Student: The target is a phage structural component.

Target sequence: MTEDDISPLLEHLAGGQVYPYVAPLTSNGEPSLTPPWVVFSIISDVSSDVLCGQAESRVSVQIDVYSLDIIEARTIRDMALQAVMPLNPANVSKIPGYEPENRYYRASLEFQVVA

Starting minibinder: PSLEYFFPYFRDPRIARAGRRSFPIFFRYFRRLFGDNYSPEIFRIYLIAFLQRFLEIYFRAHQ

Predicted starting complex, target first:
């Protein structure tokens, strides 16, 4: 599984402001976007995935929605969940969080996909 | 934090293996943004941000 499997499913969210791992940054390392925006992240899941000896792997996907409005952040997160259903997500979790130091609310979604 | 802060984490083969999918995605994204004409300073800023987020997700998923 790669960016090309996920990005098309999410690209309509947040006015198209959807990025892998890192939203665009200024030279000071701060986000250069006007909220809302979405970041998605993929890592290989290394826990217990060798039990059957098959050559399949699992990936963990996390989708974070950033906004100045917590309701907007949660709404876009729920839209993201619906948008990723074609991937057959497992172990779906909504992660509570906010980033008061950065003044952005964050609504996050985590799930696993057999790739 | 500097790039040197992150290097010890990637000596662990489990963390390095988890990054097998993530690093190519990050590098393709960075290249799409800046092409072949970018400063080393902006690359370092993006790489640091990527590594912080990657490790945050890794440790949450593997608690």
């Amino acid at each position: 599984m790669t960016e090309d499997d996920i990005s098309p499913l999410l690209e309509h969210l947040a006015g198209g402001q959807v990025y892998p791992y890192v939203a665009p940054l200024t030279s000071n390392g701060e986000p250069s976007l006007t909220p809302p925006w979405v970041v998605f992240s993929i890592i290989s899941d290394v826990s217990s995935d060798v039990l059957c000896g098959q050559a399949e792997s699992r990936v963990s996907v996390q989708i974070d929605v950033y906004s100045l409005d917590i309701i907007e952040a949660r709404t876009i997160r729920d839209m993201a969940l619906q948008a990723v259903m074609p991937l057959n997500p497992a172990n779906v979790s909504k992660i509570p969080g906010y980033e008061p130091e950065n003044r952005y609310y964050r609504a996050s979604l985590e799930f696993q996909v057999v790739a | 934090p500097s790039l040197e802060y992150f290097f010890p984490y990637f000596r662990d083969p489990r963390i390095a293996r988890a990054g097998r999918r993530s690093f190519p995605i990050f590098f393709r994204y960075f290249r799409r943004l800046f092409g072949d004409n970018y400063s080393p300073e902006i690359f370092r800023i993006y790489l640091i941000a990527f590594l912080q987020r990657f490790l945050e997700i890794y440790f949450r998923a593997h608690q």

All structures and binding outcomes here are computed, not measured.

The first candidate is p.Phe7Arg + p.Arg21Lys + p.Arg53Lys. In the binder, Phe7 in helix 1 has no stable contact, while Arg21 in helix 2 touches target Met1, Ser44 and Val59. Arg53 in helix 3 meets target Tyr21, Val39 and Ser41 and forms a salt bridge with Asp64. Would binding be worse or better?

Tutor: Far better, the prediction says, so this becomes the parent sequence. Binder Lys53 keeps target Tyr21 and Asp64 and hydrogen-bonds to Tyr66, though it sits near the like-charged Arg106. Lys21 rests on target Ser44, and Arg7 stays unengaged. The slimmer lysines may fit more easily, but no single change can take the credit.

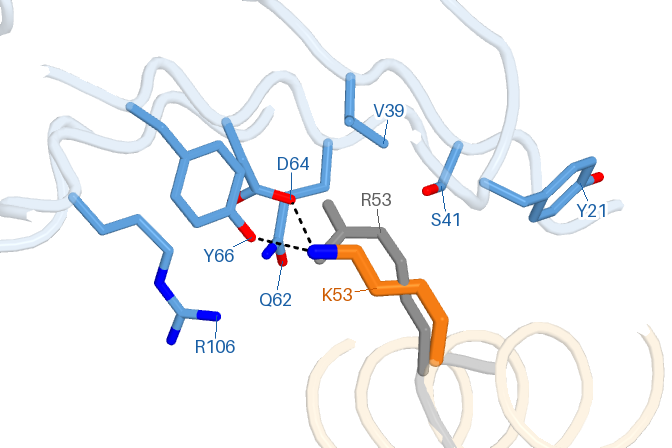
The p.Arg53Lys site near target Tyr21, Asp64, Tyr66 and Arg106, with the old side chain gray, the new orange and target residues blue. In every panel, a dashed line is a polar contact in that particular model; the text counts only contacts that most of the models share.

Student: Binder Ile57 in helix 3 lies against target Ser41, Ile43 and Gln62. How does p.Ile57Ala alter the interaction?

Tutor: The predicted interaction is greatly enhanced, and the change is kept. Ala57 still touches target Ile43 and makes a backbone hydrogen bond to Gln62, while binder Tyr58 regains a contact with Ile43. A small side chain probably lets the helix settle against the target's strands.

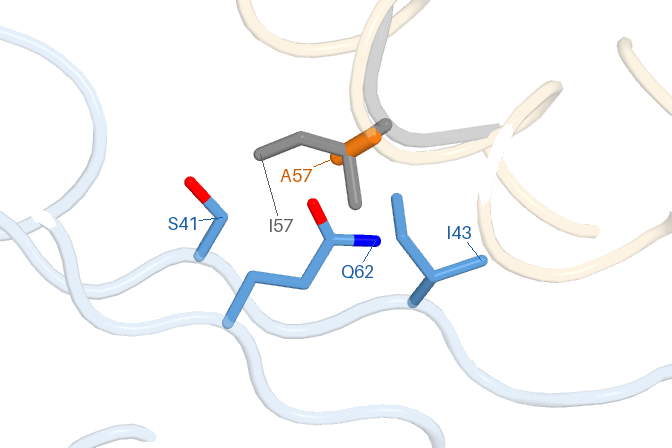
The p.Ile57Ala site beside target Ser41, Ile43 and Gln62.

Student: Imagine p.Tyr29Met + p.Phe54Ile + p.Arg60Lys. Binder Tyr29 in helix 2 covers target Tyr19, Pro20 and Val22, hydrogen-bonding to the Val22 backbone. In helix 3, Phe54 touches target Ile43, and Arg60 touches target Gln62, Ile95 and Glu110. How would affinity compare?

Tutor: Predicted affinity is much lower than the parent sequence's. Met29 loses target Tyr19 and the hydrogen bond, Ile54 moves to target Tyr21, and Lys60 loses target Gln62. Removing the aromatic rings may be costly, though the effects cannot be separated.

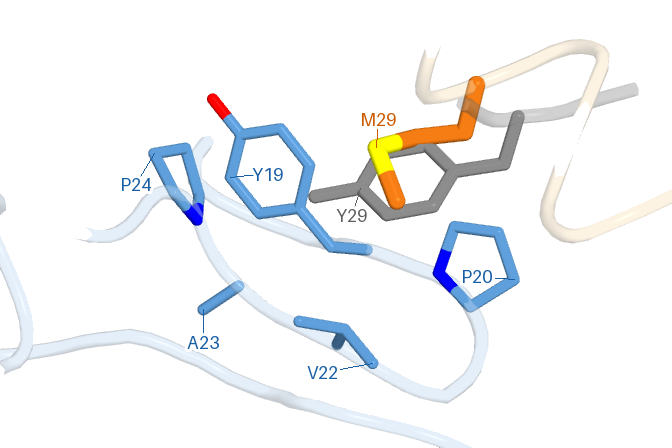
The p.Tyr29Met site beside target Tyr19, Pro20 and Val22.

Student: Binder Tyr46 in helix 3 nestles against target Val22, Pro24 and Leu25, hydrogen-bonding to the Leu25 backbone. Does p.Tyr46Glu favor binding or disfavor it?

Tutor: It strongly disfavors predicted binding, and the binder cannot be placed reliably. This largely nonpolar stretch of loop probably suits a ring much better than a carboxylate.

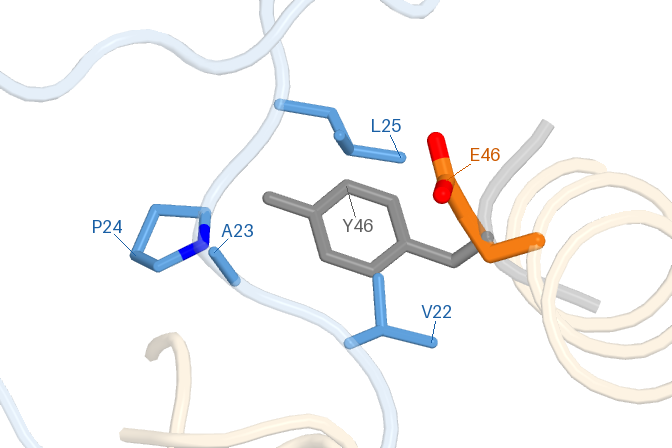
The p.Tyr46Glu change laid onto the parent pose, near target Val22, Pro24 and Leu25.

Student: Binder Arg17 in helix 2 has no lasting contact, Phe54 touches target Ile43, and Arg60 reaches target Gln62, Ile95 and Glu110. Does p.Arg17Glu + p.Phe54Glu + p.Arg60Glu bind more tightly or more loosely?

Tutor: Much more loosely, as modelled. Glu17 remains unengaged, Glu54 only grazes the target, and Glu60 keeps target Gln62 and Ile95 but not Glu110. Lost nonpolar packing and added negative charge against an acidic target could both contribute.

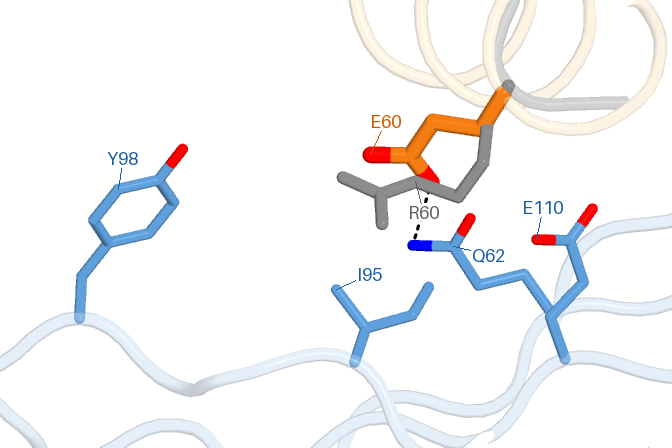
The p.Arg60Glu site beside target Gln62, Ile95 and Glu110.

Student: Hypothetically, would p.Arg60Pro alone, replacing that same contact with target Gln62, Ile95 and Glu110, make binding worse or better?

Tutor: Far worse in the prediction, with no dependable pose. Proline lacks the backbone hydrogen that a helix uses, so it may distort the end of helix 3.

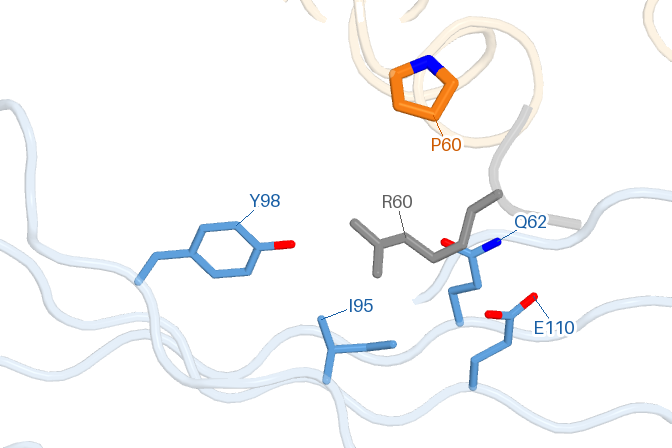
The p.Arg60Pro change laid onto the parent pose, near target Gln62, Ile95 and Glu110.

Student: How does p.Phe54Lys, which replaces the ring resting on target Ile43, alter the interaction?

Tutor: The computed interaction is greatly diminished. Lys54 turns to target Tyr21 and hydrogen-bonds to the Ile42 backbone, while binder Ser22 loses its own bond to that backbone. The nonpolar Ile43 seems to need a nonpolar cover, which the isoleucine and glutamate candidates also fail to keep.

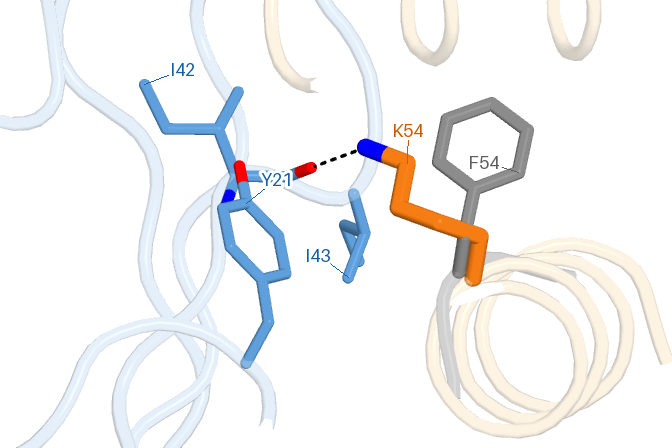
The p.Phe54Lys site beside target Tyr21, Ile42 and Ile43.

Student: Binder Phe26 in helix 2 just brushes target Tyr21. With only p.Phe26Tyr, how would affinity compare?

Tutor: Predicted affinity is lower. Tyr26 presses against target Tyr21 and Val22, but binder Tyr58 loses target Ile43. Accommodating the hydroxyl may disturb packing elsewhere, so extra local contact need not help.

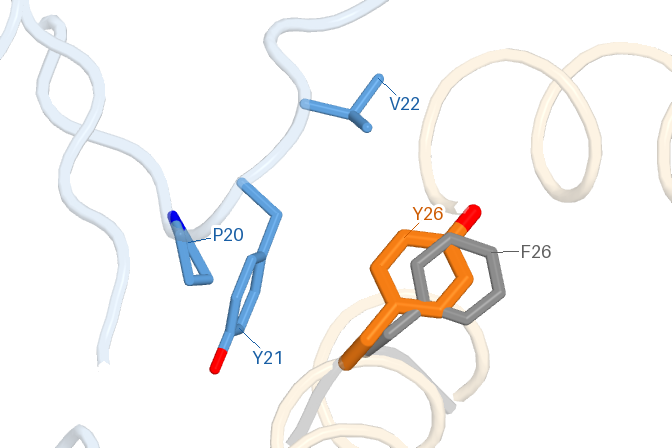
The p.Phe26Tyr site beside target Pro20, Tyr21 and Val22.

Student: Does p.Arg17Trp, at a position with no stable target partner, favor binding or disfavor it?

Tutor: It strongly disfavors modelled binding. Trp17 finds no partner either, yet the pose shifts: binder Lys21 leaves target Ser44, and binder Ser22 leaves target Tyr21. Contacts at position 17 do not explain the shift.

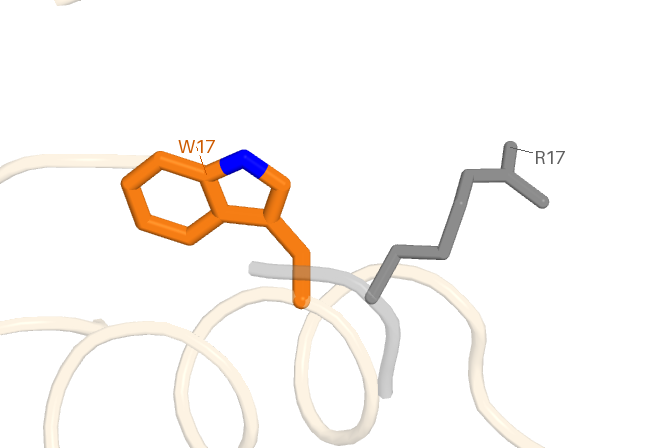
The p.Arg17Trp site with the old binder laid onto the new pose and no target residue close enough to draw.

Student: Binder Arg32 in helix 2 pairs with target Glu3. In helix 3, Ala49 touches target Val22, and Lys53 meets target Tyr21, Asp64 and Tyr66. Does p.Arg32Lys + p.Ala49Glu + p.Lys53Asp bind more tightly or more loosely?

Tutor: It is expected to bind far more loosely, and its placement is uncertain. Asp53 may repel target Asp64, and Glu49 would put a charge against target Val22, but neither effect is isolated.

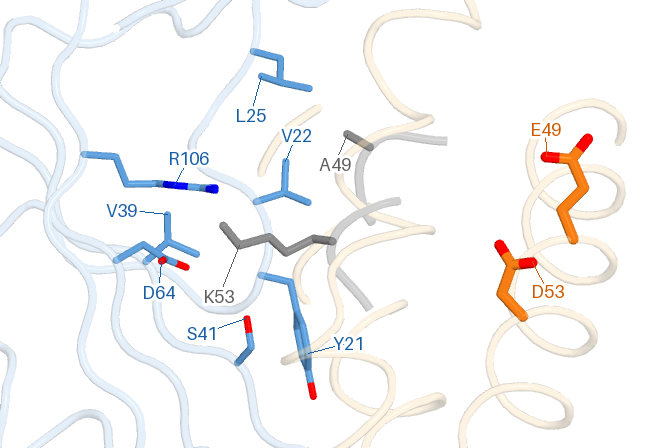
The p.Lys53Asp + p.Ala49Glu changes laid onto the parent pose, near target Tyr21, Val22 and Asp64.

Student: Binder Phe26 grazes target Tyr21, Tyr29 covers target Tyr19, Pro20 and Val22, and Glu56 in helix 3 pairs with target Arg106. Would p.Phe26Ile + p.Tyr29Phe + p.Glu56Arg be worse or better?

Tutor: Far worse by prediction, with no trustworthy pose. Phe29 lacks the hydroxyl for bonding to the target backbone, and Arg56 would face a like charge. Either could matter, as could Ile26.

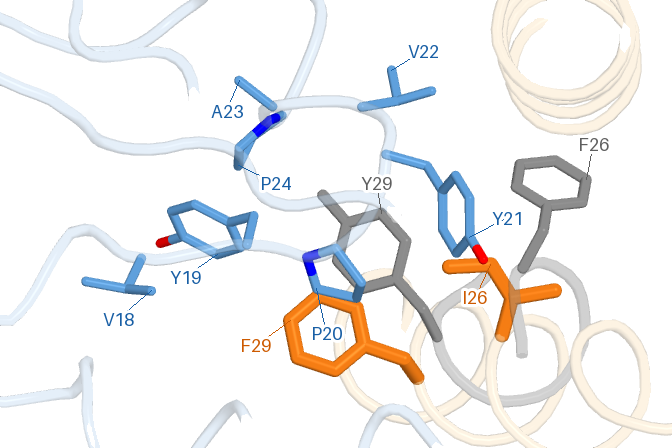
The p.Tyr29Phe + p.Phe26Ile sites beside target Tyr19, Pro20, Tyr21 and Val22.

Student: Binder Ile45 in helix 3 touches target Ser27, Lys53 pairs with target Asp64, and Arg60 lies along target Gln62, Ile95 and Glu110. How does p.Ile45Asn + p.Lys53Phe + p.Arg60Asn alter the interaction?

Tutor: The predicted interaction is sharply diminished, and no clear arrangement emerges. Losing the salt bridge to target Asp64 is one plausible cause among several.

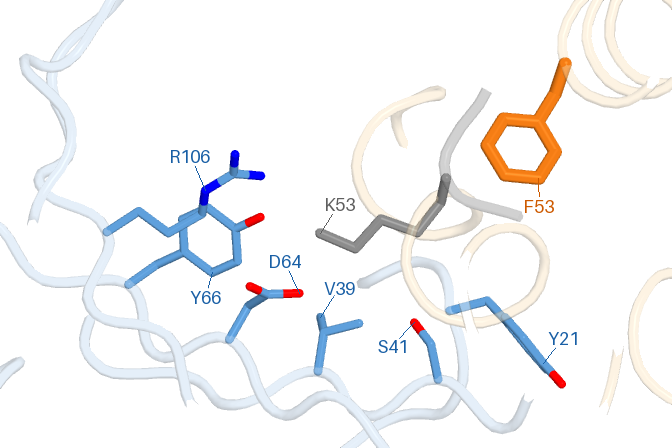
The p.Lys53Phe change laid onto the parent pose, near target Tyr21, Asp64 and Tyr66.

Student: Imagine only p.Arg60Trp, again replacing the arginine on target Gln62, Ile95 and Glu110. How would affinity compare?

Tutor: Predicted affinity is roughly unchanged, so the parent sequence stays. Trp60 lies on target Ile95 and Pro96, and binder Ala57 gains packing against target Gln62. The new packing may offset what is lost, suggesting that a positive charge is dispensable here.

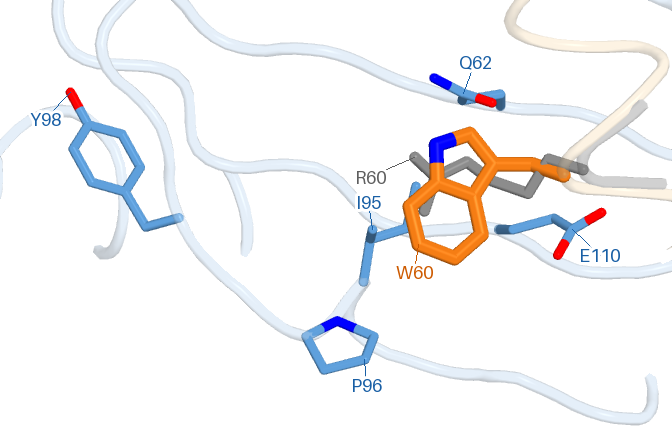
The p.Arg60Trp site beside target Gln62, Ile95 and Pro96.

Student: Binder Phe34 in helix 2 has no persistent target contact. Does p.Phe34Asn favor binding or disfavor it?

Tutor: It favors predicted binding and joins the parent sequence. Asn34 is also unengaged, but binder Phe26 now settles on target Tyr21, and binder Leu33 on target Pro24. The benefit seems indirect, perhaps through a small adjustment of helix 2.

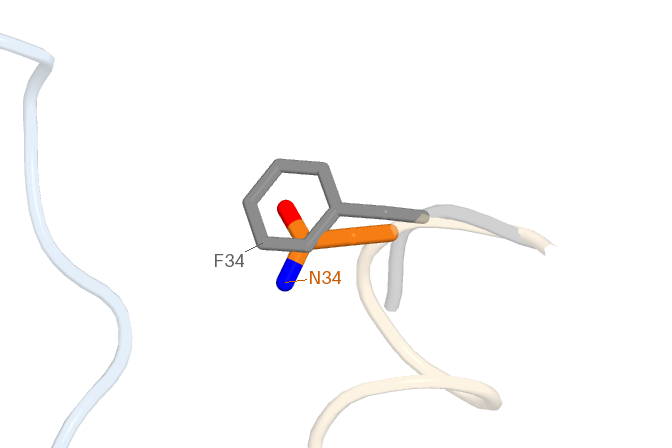
The p.Phe34Asn site, with no target residue close enough to draw.

Student: Binder Lys21 rests on target Ser44. Does p.Lys21Phe bind more tightly or more loosely?

Tutor: Far more loosely, in the prediction. Phe21 meets target Asp45 instead, binder Ser22 and Phe26 lose interactions with target Tyr21, and binder Tyr29 loses target Tyr19. A rigid ring may suit this polar edge poorly and unsettle helix 2.

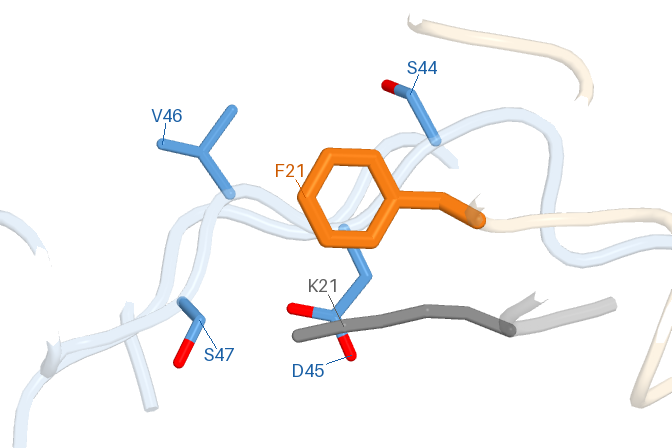
The p.Lys21Phe site beside target Ser44, Asp45 and Val46.

Student: Binder Phe26 now sits on target Tyr21, Arg60 touches target Gln62 and Ile95 and pairs with Asp64, and His62, ending helix 3, skims target Ile43. Would p.Phe26Tyr + p.Arg60Val + p.His62Leu be worse or better?

Tutor: Far worse, as computed. Tyr26 adds target Val22, but Val60 only brushes target Glu110, and Leu62 scarcely reaches target Val46. Tyr26 is unfavorable alone in the earlier parent sequence, and losing the arginine's contacts may add to that.

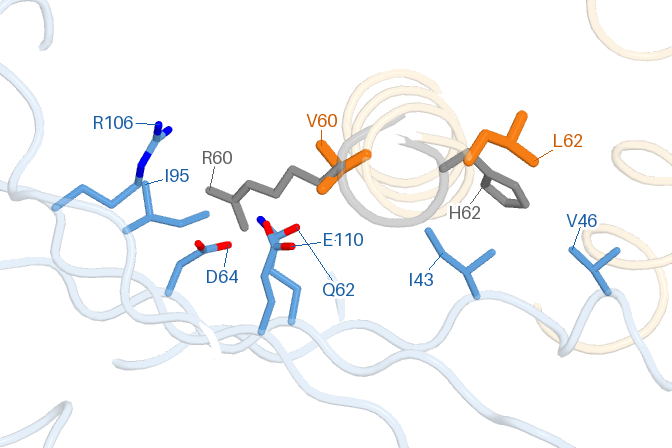
The p.Arg60Val + p.His62Leu sites beside target Val46, Gln62, Asp64 and Glu110.

Student: Which candidate ranks best overall?

Tutor: The one carrying p.Phe7Arg + p.Arg21Lys + p.Phe34Asn + p.Arg53Lys + p.Ile57Ala. It has a confidently modelled interface and is predicted to bind far better than the start.

Its sequence: PSLEYFRPYFRDPRIARAGRKSFPIFFRYFRRLNGDNYSPEIFRIYLIAFLQKFLEAYFRAHQ

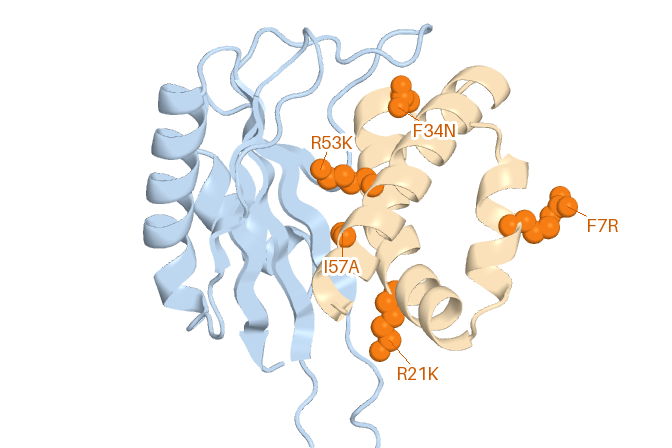
The whole final complex, with the target pale blue, the binder pale orange and side chains that differ from the start as orange spheres.

Student: What does this target want from a binder?

Tutor: The predictions favor aromatic packing from helices 2 and 3. Binder Tyr29 and Tyr46 cover the target from Tyr19 to Leu25 and hydrogen-bond to its backbone, Phe26 and Phe50 meet target Tyr21, and Phe54 and a small Ala57 cover target Ile43.

Around these, they favor complementary charges: binder Lys53 with target Asp64, Glu56 with target Arg106, and Arg32 with target Glu3, although these positions change only in combinations. They also prefer binder Lys21 and Asn34 to phenylalanine, and accept arginine or tryptophan at 60.

They disfavor glutamate at binder position 46, lysine at 54, proline at 60, tyrosine at 26 and probably reversed charges at the salt bridges. Tryptophan at 17 also fares badly, even without a stable contact.